The target was a bAvd-like domain-containing protein from the Parcubacteria group.

Target sequence: MYDLLKDVHVARRTFAKTEKYALGEKLENALLDVLLSILEAGRERHEWKVAAIEAALRNLEKARILIRLAWDTQQIHERRMSEWQAAGDKIGRMLGGWRKAS

Starting nanobody, numbered sequentially along the chain: QVQLVESGGGSVQAGGSLRLSCAASGSSFDLIIVGWYRQAPGKQRELVAAINDDDITNYADFVKGRFTISRDNAKNTVYLQMNSLKPEDTAVYYCKAFVDSRDGVVRDGVYWGQGTQVTVSS

A model of the two together, with the target as the first chain:
């Protein structure tokens, strides 16, 4: 998760000026919220942990929509969009497994 | 943001009753889980009772049927009815909530109230 946030943070520097502080900021915030929800889930137990994992999954879906939008608006190349979506898929499978085991 | 305000604490004789309230206020949100925790001096904070958005409840073993948690969704308020109170129930009682934002304005996650004192005399 941290590596994806870092890659997005670095790539955001190359967004068009208007999108850097709109789409780029929204995407980075959504990814930060996934990370914070994962950390909260690590600190919580039982139904509180499950609620935190579900919040992480919700913010991840927001981030995946924003990644697609960044590609659709030509802020990232298809290779980068594909790499970021693959990272998101891996994180989503981990969170789904964590929820099931919780 | 979301604020949790506890009320209904105070002093009571052993065998008495108190009703605690936790009122949640703020922008558009849902209470996914609400619980009561307590902390006596020199002890760790411990779960007393919790209720989720399906009205499923969970009680600590020491409650032994003396306390009842309930919620009023119209008022965004959760109650703890405490009966047959004992001196060992003396503590600061805290409300804890897991909040989901409806519109993304408030932060999703855990919020705590400031606590209300409950004192049970012999």
């Amino acid at each position: 998760m941290y590596d994806l946030l870092k890659d997005v943070h670095v790539a955001r520097r190359t967004f068009a000026k208007t999108e850097k502080y709109a789409l780029g900021e929204k995407l980075e915030n959504a990814l930060l919220d996934v990370l914070l929800s994962i950390l909260e889930a690590g600190r919580e137990r039982h139904e509180w942990k499950v609620a935190a994992i579900e919040a992480a999954l919700r913010n991840l879906e927001k981030a995946r929509i924003l990644i697609r939008l960044a590609w659709d608006t030509q802020q990232i190349h298809e290779r980068r969009m594909s790499e970021w979506q693959a990272a998101g898929d891996k994180i989503g499978r981990m969170l789904g497994g964590w929820r099931k085991a919780s | 943001q979301v604020q949790l305000v506890e009320s209904g604490g105070g002093s009571v004789q052993a065998g008495g009753s108190l009703r605690l309230s936790c009122a949640a206020s703020g922008s558009s949100f849902d209470l996914i889980i609400v619980g009561w925790y307590r902390q006596a001096p020199g002890k760790q904070r411990e779960l007393v009772a919790a209720i989720n958005d399906d009205d499923i409840t969970n009680y600590a073993d020491f409650v032994k049927g003396r306390f009842t948690i309930s919620r009023d969704n119209a008022k965004n308020t959760v109650y703890l009815q405490m009966n047959s109170l004992k001196p060992e129930d003396t503590a600061v009682y805290y409300c804890k909530a897991f909040v989901d934002s409806r519109d993304g304005v408030v932060r999703d996650g855990v919020y705590w109230g400031q606590g209300t004192q409950v004192t049970v005399s012999s």

All structures and binding outcomes here were computed predictions, and none was measured.

## Mutant 1: G35F, K96N

Binder G35 in CDR1 grazed target W48, while K96 in CDR3 lay against that tryptophan and formed a salt bridge with target E44. With G35F and K96N, predicted binding was reduced, so the starting design remained the running best. No reliable pose emerged, but losing the charge pair was a plausible cost.

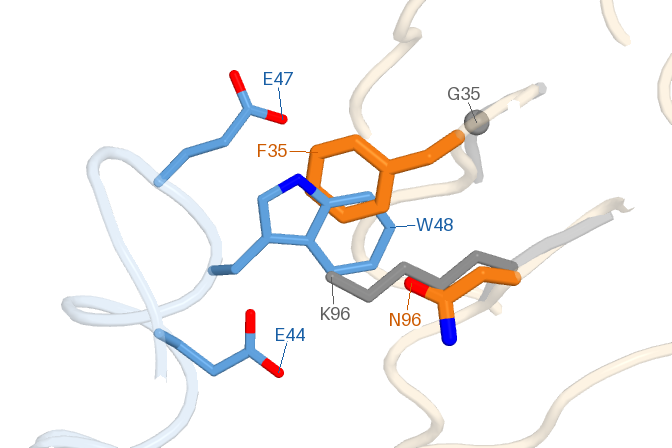
G35F and K96N on the earlier pose near target E44, E47 and W48, with old side chains gray, new ones orange and target residues blue. Here and below, any dashes link polar atoms that lie close in one sampled model; the text counts only contacts that most of the models share.

## Mutant 2: I32G, F98Y

I32G removed a CDR1 side chain that brushed target A51. F98Y added a hydroxyl to a CDR3 ring nestled against target W48, A51, A52 and A55. By the model, this mutant was less likely to bind. Its placement was uncertain, though a hydroxyl may have suited that nonpolar patch poorly.

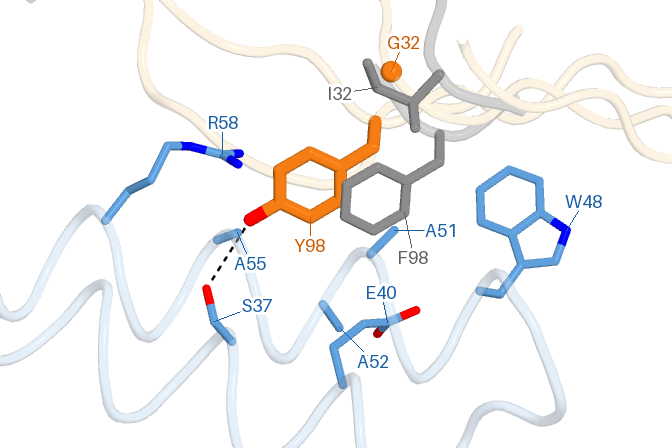
F98Y and I32G near target W48, A51, A52 and A55.

## Mutant 3: I33P, F98Y, D100E

Here F98Y came with I33P, where CDR1 rested on target E47 and W48, and D100E, where CDR3 paired with target R58. Predicted binding fell. The new contacts were unresolved; proline may have distorted the loop, and the tyrosine was again suspect.

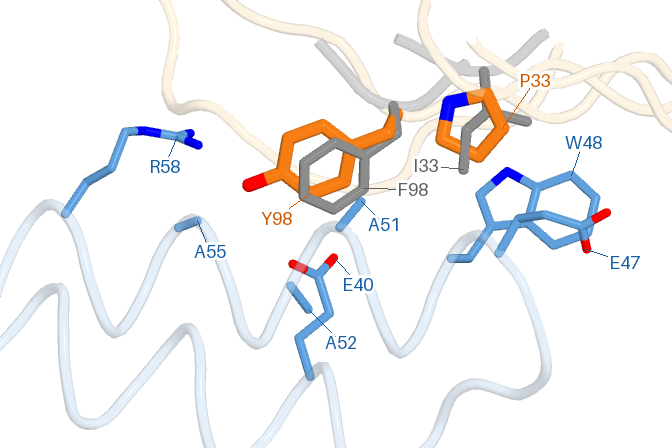
F98Y and I33P near target E47, W48 and A55.

## Mutant 4: N52I, K96I

Isoleucine replaced both N52 in CDR2, at the edge of target E47, and binder K96, the partner of target E44. The model rated binding less likely and found no dependable pose. Like asparagine, isoleucine at 96 could not supply the positive charge that the glutamate probably favored.

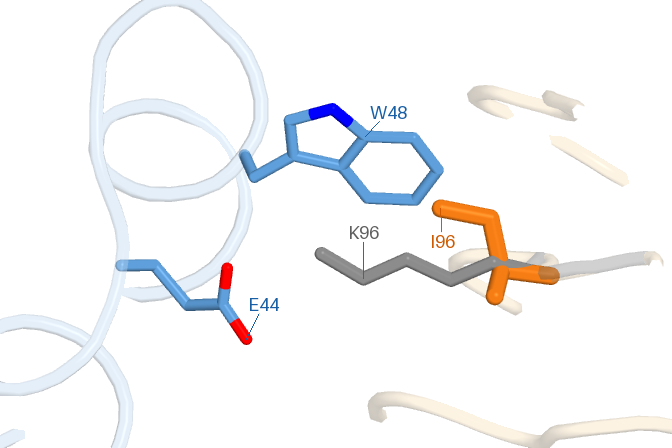
K96I on the earlier pose beside target E44 and W48.

## Mutant 5: I32V, A97M, D100E

I32V in CDR1 and A97M in CDR3 altered residues that only skimmed target A51 and W48, respectively. D100E lengthened the acid facing target R58. Predicted binding improved, and this became the running best.

Binder E100 kept the salt bridge and also lay against the arginine, while V32 and M97 stayed peripheral. Binder Y37 and N58 gained hydrogen bonds to target W48 and E47, respectively, and binder V110 settled against target E44. Glutamate's reach may have helped, although no swap was tested alone.

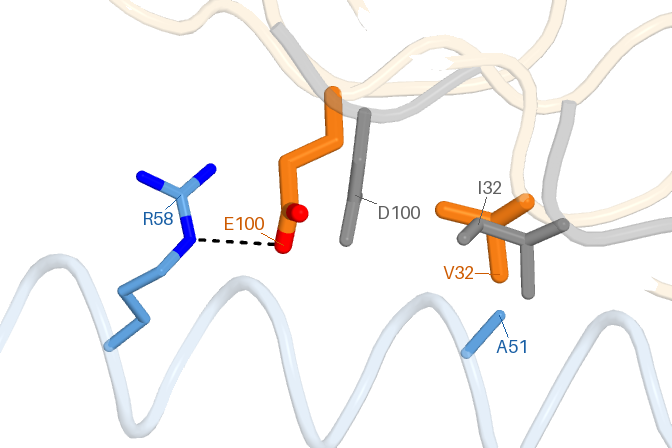
D100E and I32V with target R58 and A51.

## Mutant 6: V34I, N58H, D108R

V34I changed a CDR1 residue grazing target W48, and N58H changed the CDR2 partner of target E47. D108R reversed a CDR3 charge that paired with target R58 and hydrogen-bonded to target N59. Predicted binding dropped sharply. No trustworthy pose was found, but one arginine facing another could have caused repulsion.

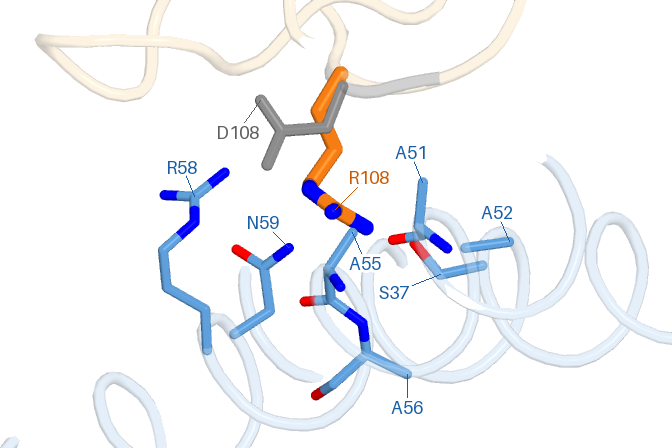
D108R on the earlier pose near target R58 and N59.

## Mutant 7: A50N, D108N

A50N enlarged a CDR2 residue that scarcely reached target E47 and W48. D108N neutralized the acid contacting target R58 and N59. The model made this mutant far more likely to bind, and both swaps were carried forward.

Binder N50 now rested on target E47 and W48, hydrogen-bonding to the glutamate. Binder N108 changed partners, making a backbone hydrogen bond with target D33 and a hydrogen bond to target S37, while binder E100 picked up target A55 and N59. Some contacts vanished, including the salt bridge from binder R107 to target E40. A neutral residue at 108 perhaps let CDR3 approach the target's acidic D33, but either swap could have driven the gain.

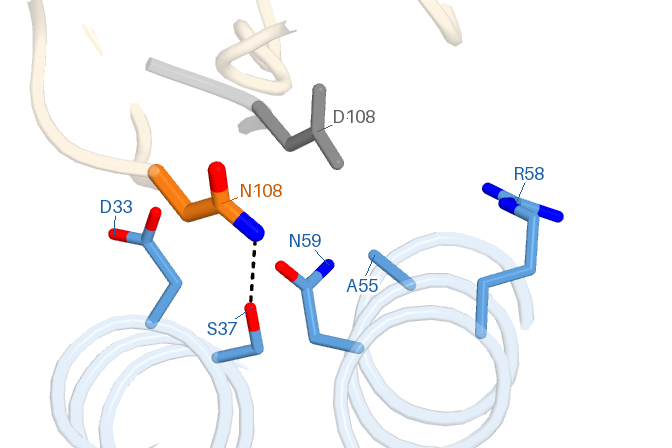
D108N among target D33, S37, R58 and N59.

## Mutant 8: V34I, F98I, G109R

V34I and G109R, the latter in CDR3, altered marginal contacts with target W48 and E40, respectively. F98I replaced the ring lying across target E40, W48, A52 and A55. Predicted binding was greatly reduced, with no clear pose. A shorter, branched side chain may have covered that patch poorly.

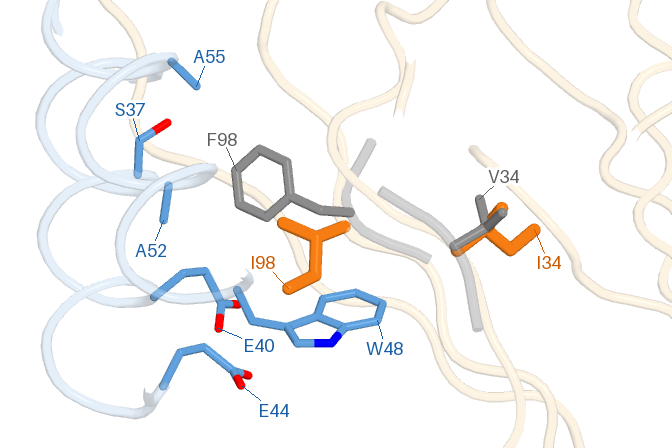
F98I and V34I on the earlier pose near target E40, W48 and A52.

## Mutant 9: E100R, N108Y

E100R reversed the charge contacting target A55, R58 and N59, and N108Y put a large ring where asparagine met target D33 and S37. Binding became much less likely, by the model. The geometry was uncertain, but repulsion from target R58 and crowding at binder position 108 were both plausible.

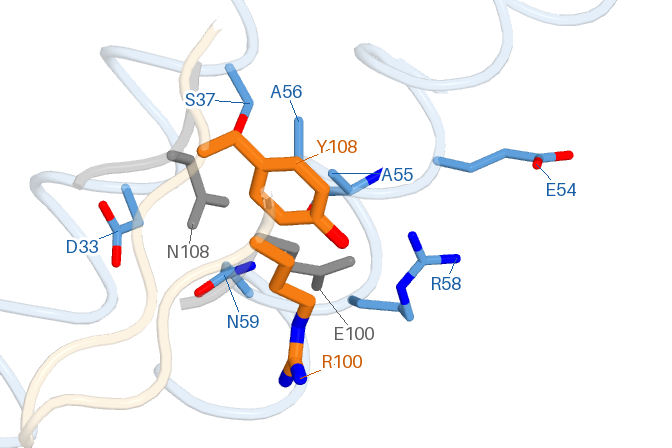
N108Y and E100R on the earlier pose near target D33, S37 and R58.

## Mutant 10: I33L, N50D, F98L

I33L, N50D and F98L changed binder residues surrounding target W48, the first two also touching target E47. A large loss of predicted binding followed, and the binder could not be placed reliably. Aspartate may have repelled the glutamate, while the leucines may have fitted less closely.

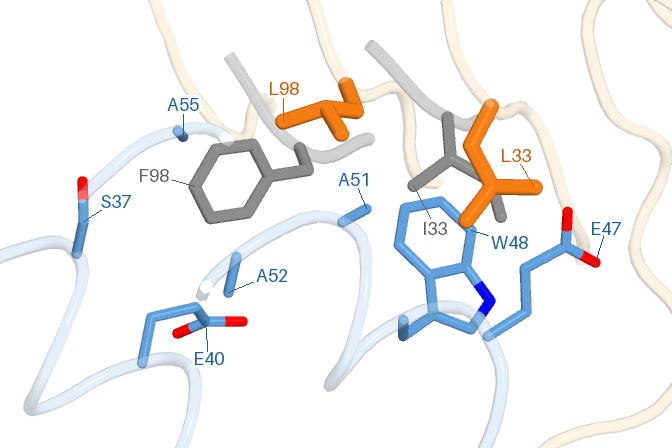
F98L and I33L around target E47, W48 and A51.

## Mutant 11: N58Y, F98E

N58Y replaced a hydrogen-bond partner of target E47, and F98E put an acid in place of the ring spanning target E40, W48, A52 and A55. The model judged binding far less likely. Although the pose was unresolved, burying a negative charge near target E40 was probably costly.

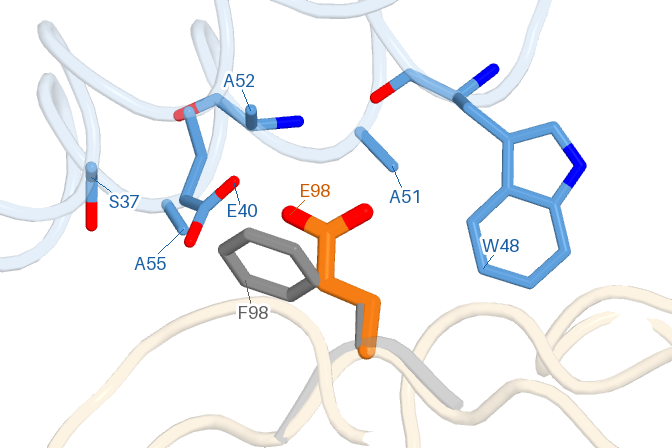
F98E on the earlier pose near target E40, W48 and A52.

## Mutant 12: N50K, F98M, R102G

N50K and F98M altered side chains resting on target W48, while R102G removed a CDR3 arginine that brushed target K62. Predicted binding fell steeply, leaving no dependable contacts to inspect. Flexible methionine may have been a poor substitute for a flat ring, though the other swaps could also have contributed.

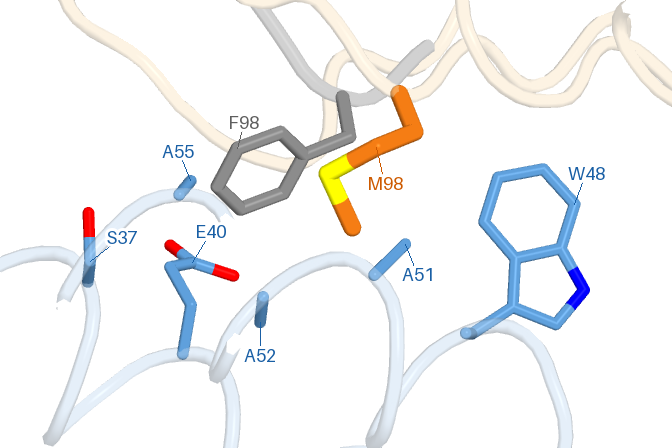
F98M near target E40, W48, A52 and A55.

## Mutant 13: S101R, G104F

In CDR3, S101R and G104F enlarged residues that lightly touched target D33 and N29, respectively. This mutant was much less likely to bind, by the model.

Yet binder R101 formed a salt bridge with target D33, and binder F104 lay against target N29 and L32. Meanwhile, binder R107 lost its hold on target L32 and D33, and binder E100 left target A55. The new contacts apparently came at the expense of existing ones.

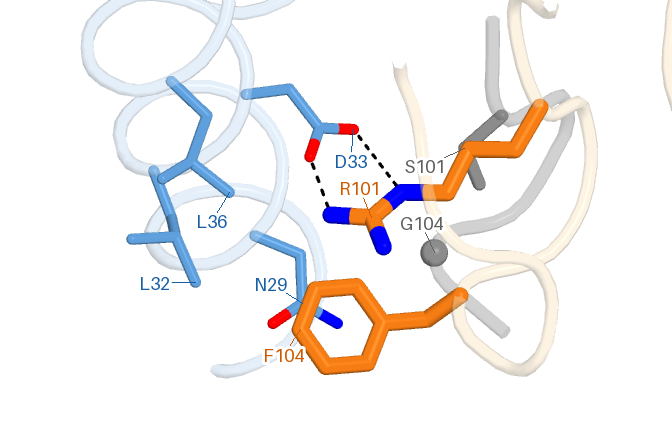
G104F and S101R with target N29, L32 and D33.

## Mutant 14: R102Y, G104V

R102Y and G104V changed CDR3 residues at the fringes of target K62 and N29, respectively. Predicted binding was strongly reduced. No reliable contacts explained this, but both replacements of binder G104 had accompanied large losses, suggesting that the loop benefited from glycine's flexibility.

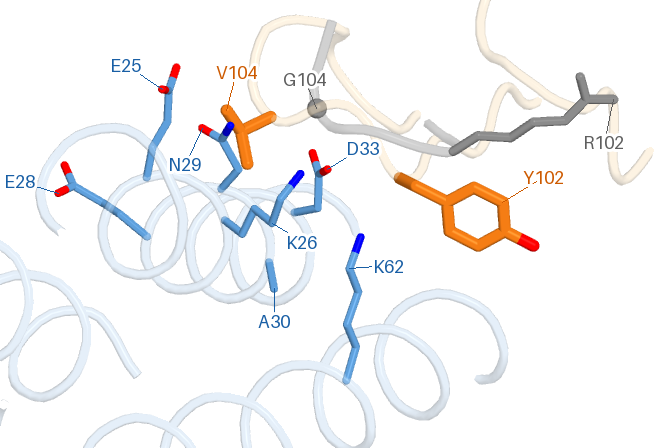
G104V and R102Y on the earlier pose near target N29 and K62.

## Mutant 15: V32T, N108T

V32T added a hydroxyl where CDR1 skimmed target A51 and R58, and N108T replaced the partner of target D33 and S37. Predicted binding improved, making this the running best.

Binder T32 stayed peripheral, while T108 lay against target D33 and hydrogen-bonded to it. Binder R107 left target L32, D33 and L36 and regained its salt bridge with target E40. A compact polar residue at 108 may have favored this arrangement, though the swaps were not tested separately.

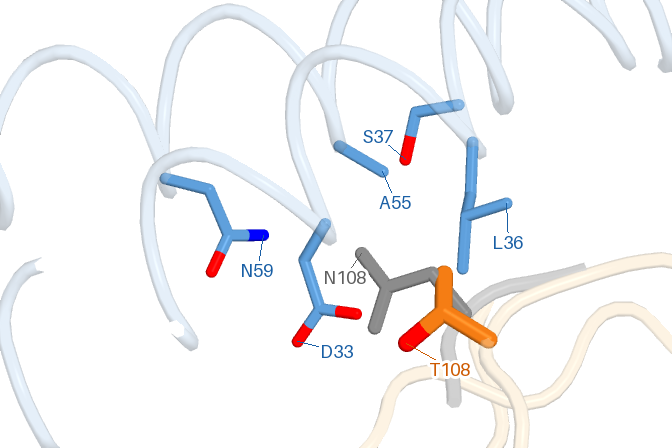
N108T near target D33, L36 and S37.

## Mutant 16: T32H, F98Q, R102L

T32H altered a light contact with target A51 and R58, and R102L one with target K62. F98Q put an amide where the ring covered target W48 and its neighbors. By the model, binding was far less likely. No firm pose emerged, but losing the aromatic surface was again a likely cost.

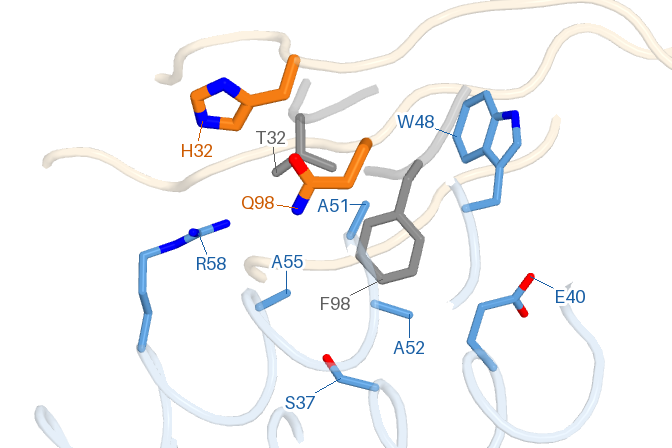
F98Q and T32H near target W48, A51 and R58.

## Mutant 17: S101N, G109F

S101N and G109F enlarged CDR3 residues that just reached target D33 and E40, respectively. Predicted binding declined sharply, and the placement was uncertain. As with arginine earlier, bulk at binder position 109 may have disturbed the neighboring backbone hydrogen bond between binder V110 and target E40.

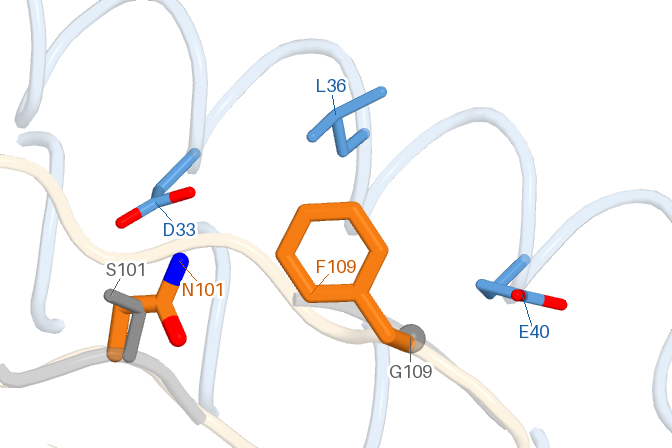
G109F and S101N on the earlier pose near target D33, L36 and E40.

## What the predictions favored

The overall best was mutant 15, carrying I32T, A50N, A97M, D100E and D108T. It had a confidently predicted interface and, by the model, was far more likely to bind than the start.

Final sequence: QVQLVESGGGSVQAGGSLRLSCAASGSSFDLTIVGWYRQAPGKQRELVANINDDDITNYADFVKGRFTISRDNAKNTVYLQMNSLKPEDTAVYYCKMFVESRDGVVRTGVYWGQGTQVTVSS

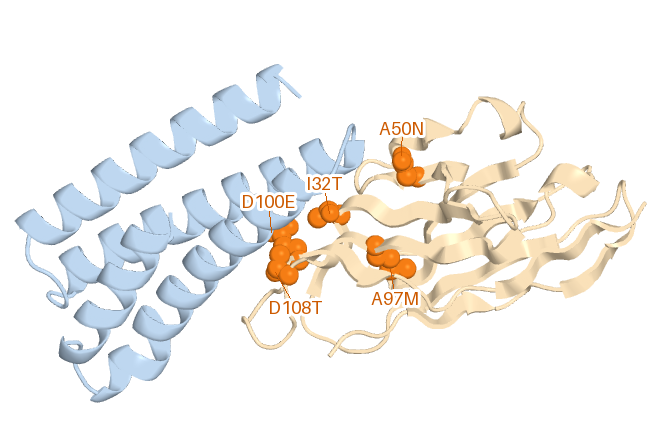
The final complex, with the target pale blue, the binder pale orange and side chains differing from the start as orange spheres.

The predictions favored surrounding target W48 with nonpolar and aromatic binder residues: I33, Y37 and F98. Around them, they favored complementary charges, with binder K96 facing target E44, binder E100 facing target R58 and binder R107 facing target E40. Compact, neutral polar residues suited other target acids, with binder N50 and N58 at target E47 and binder T108 at target D33. Binder V110 added packing and a backbone hydrogen bond at target E40.

The predictions disfavored replacing binder F98, removing the charge at 96, reversing it at 100, placing bulky residues at 108, or enlarging the glycines at 104 and 109. Every mutant combined swaps, so these preferences remained inferences, best supported where different swaps at one position fared alike.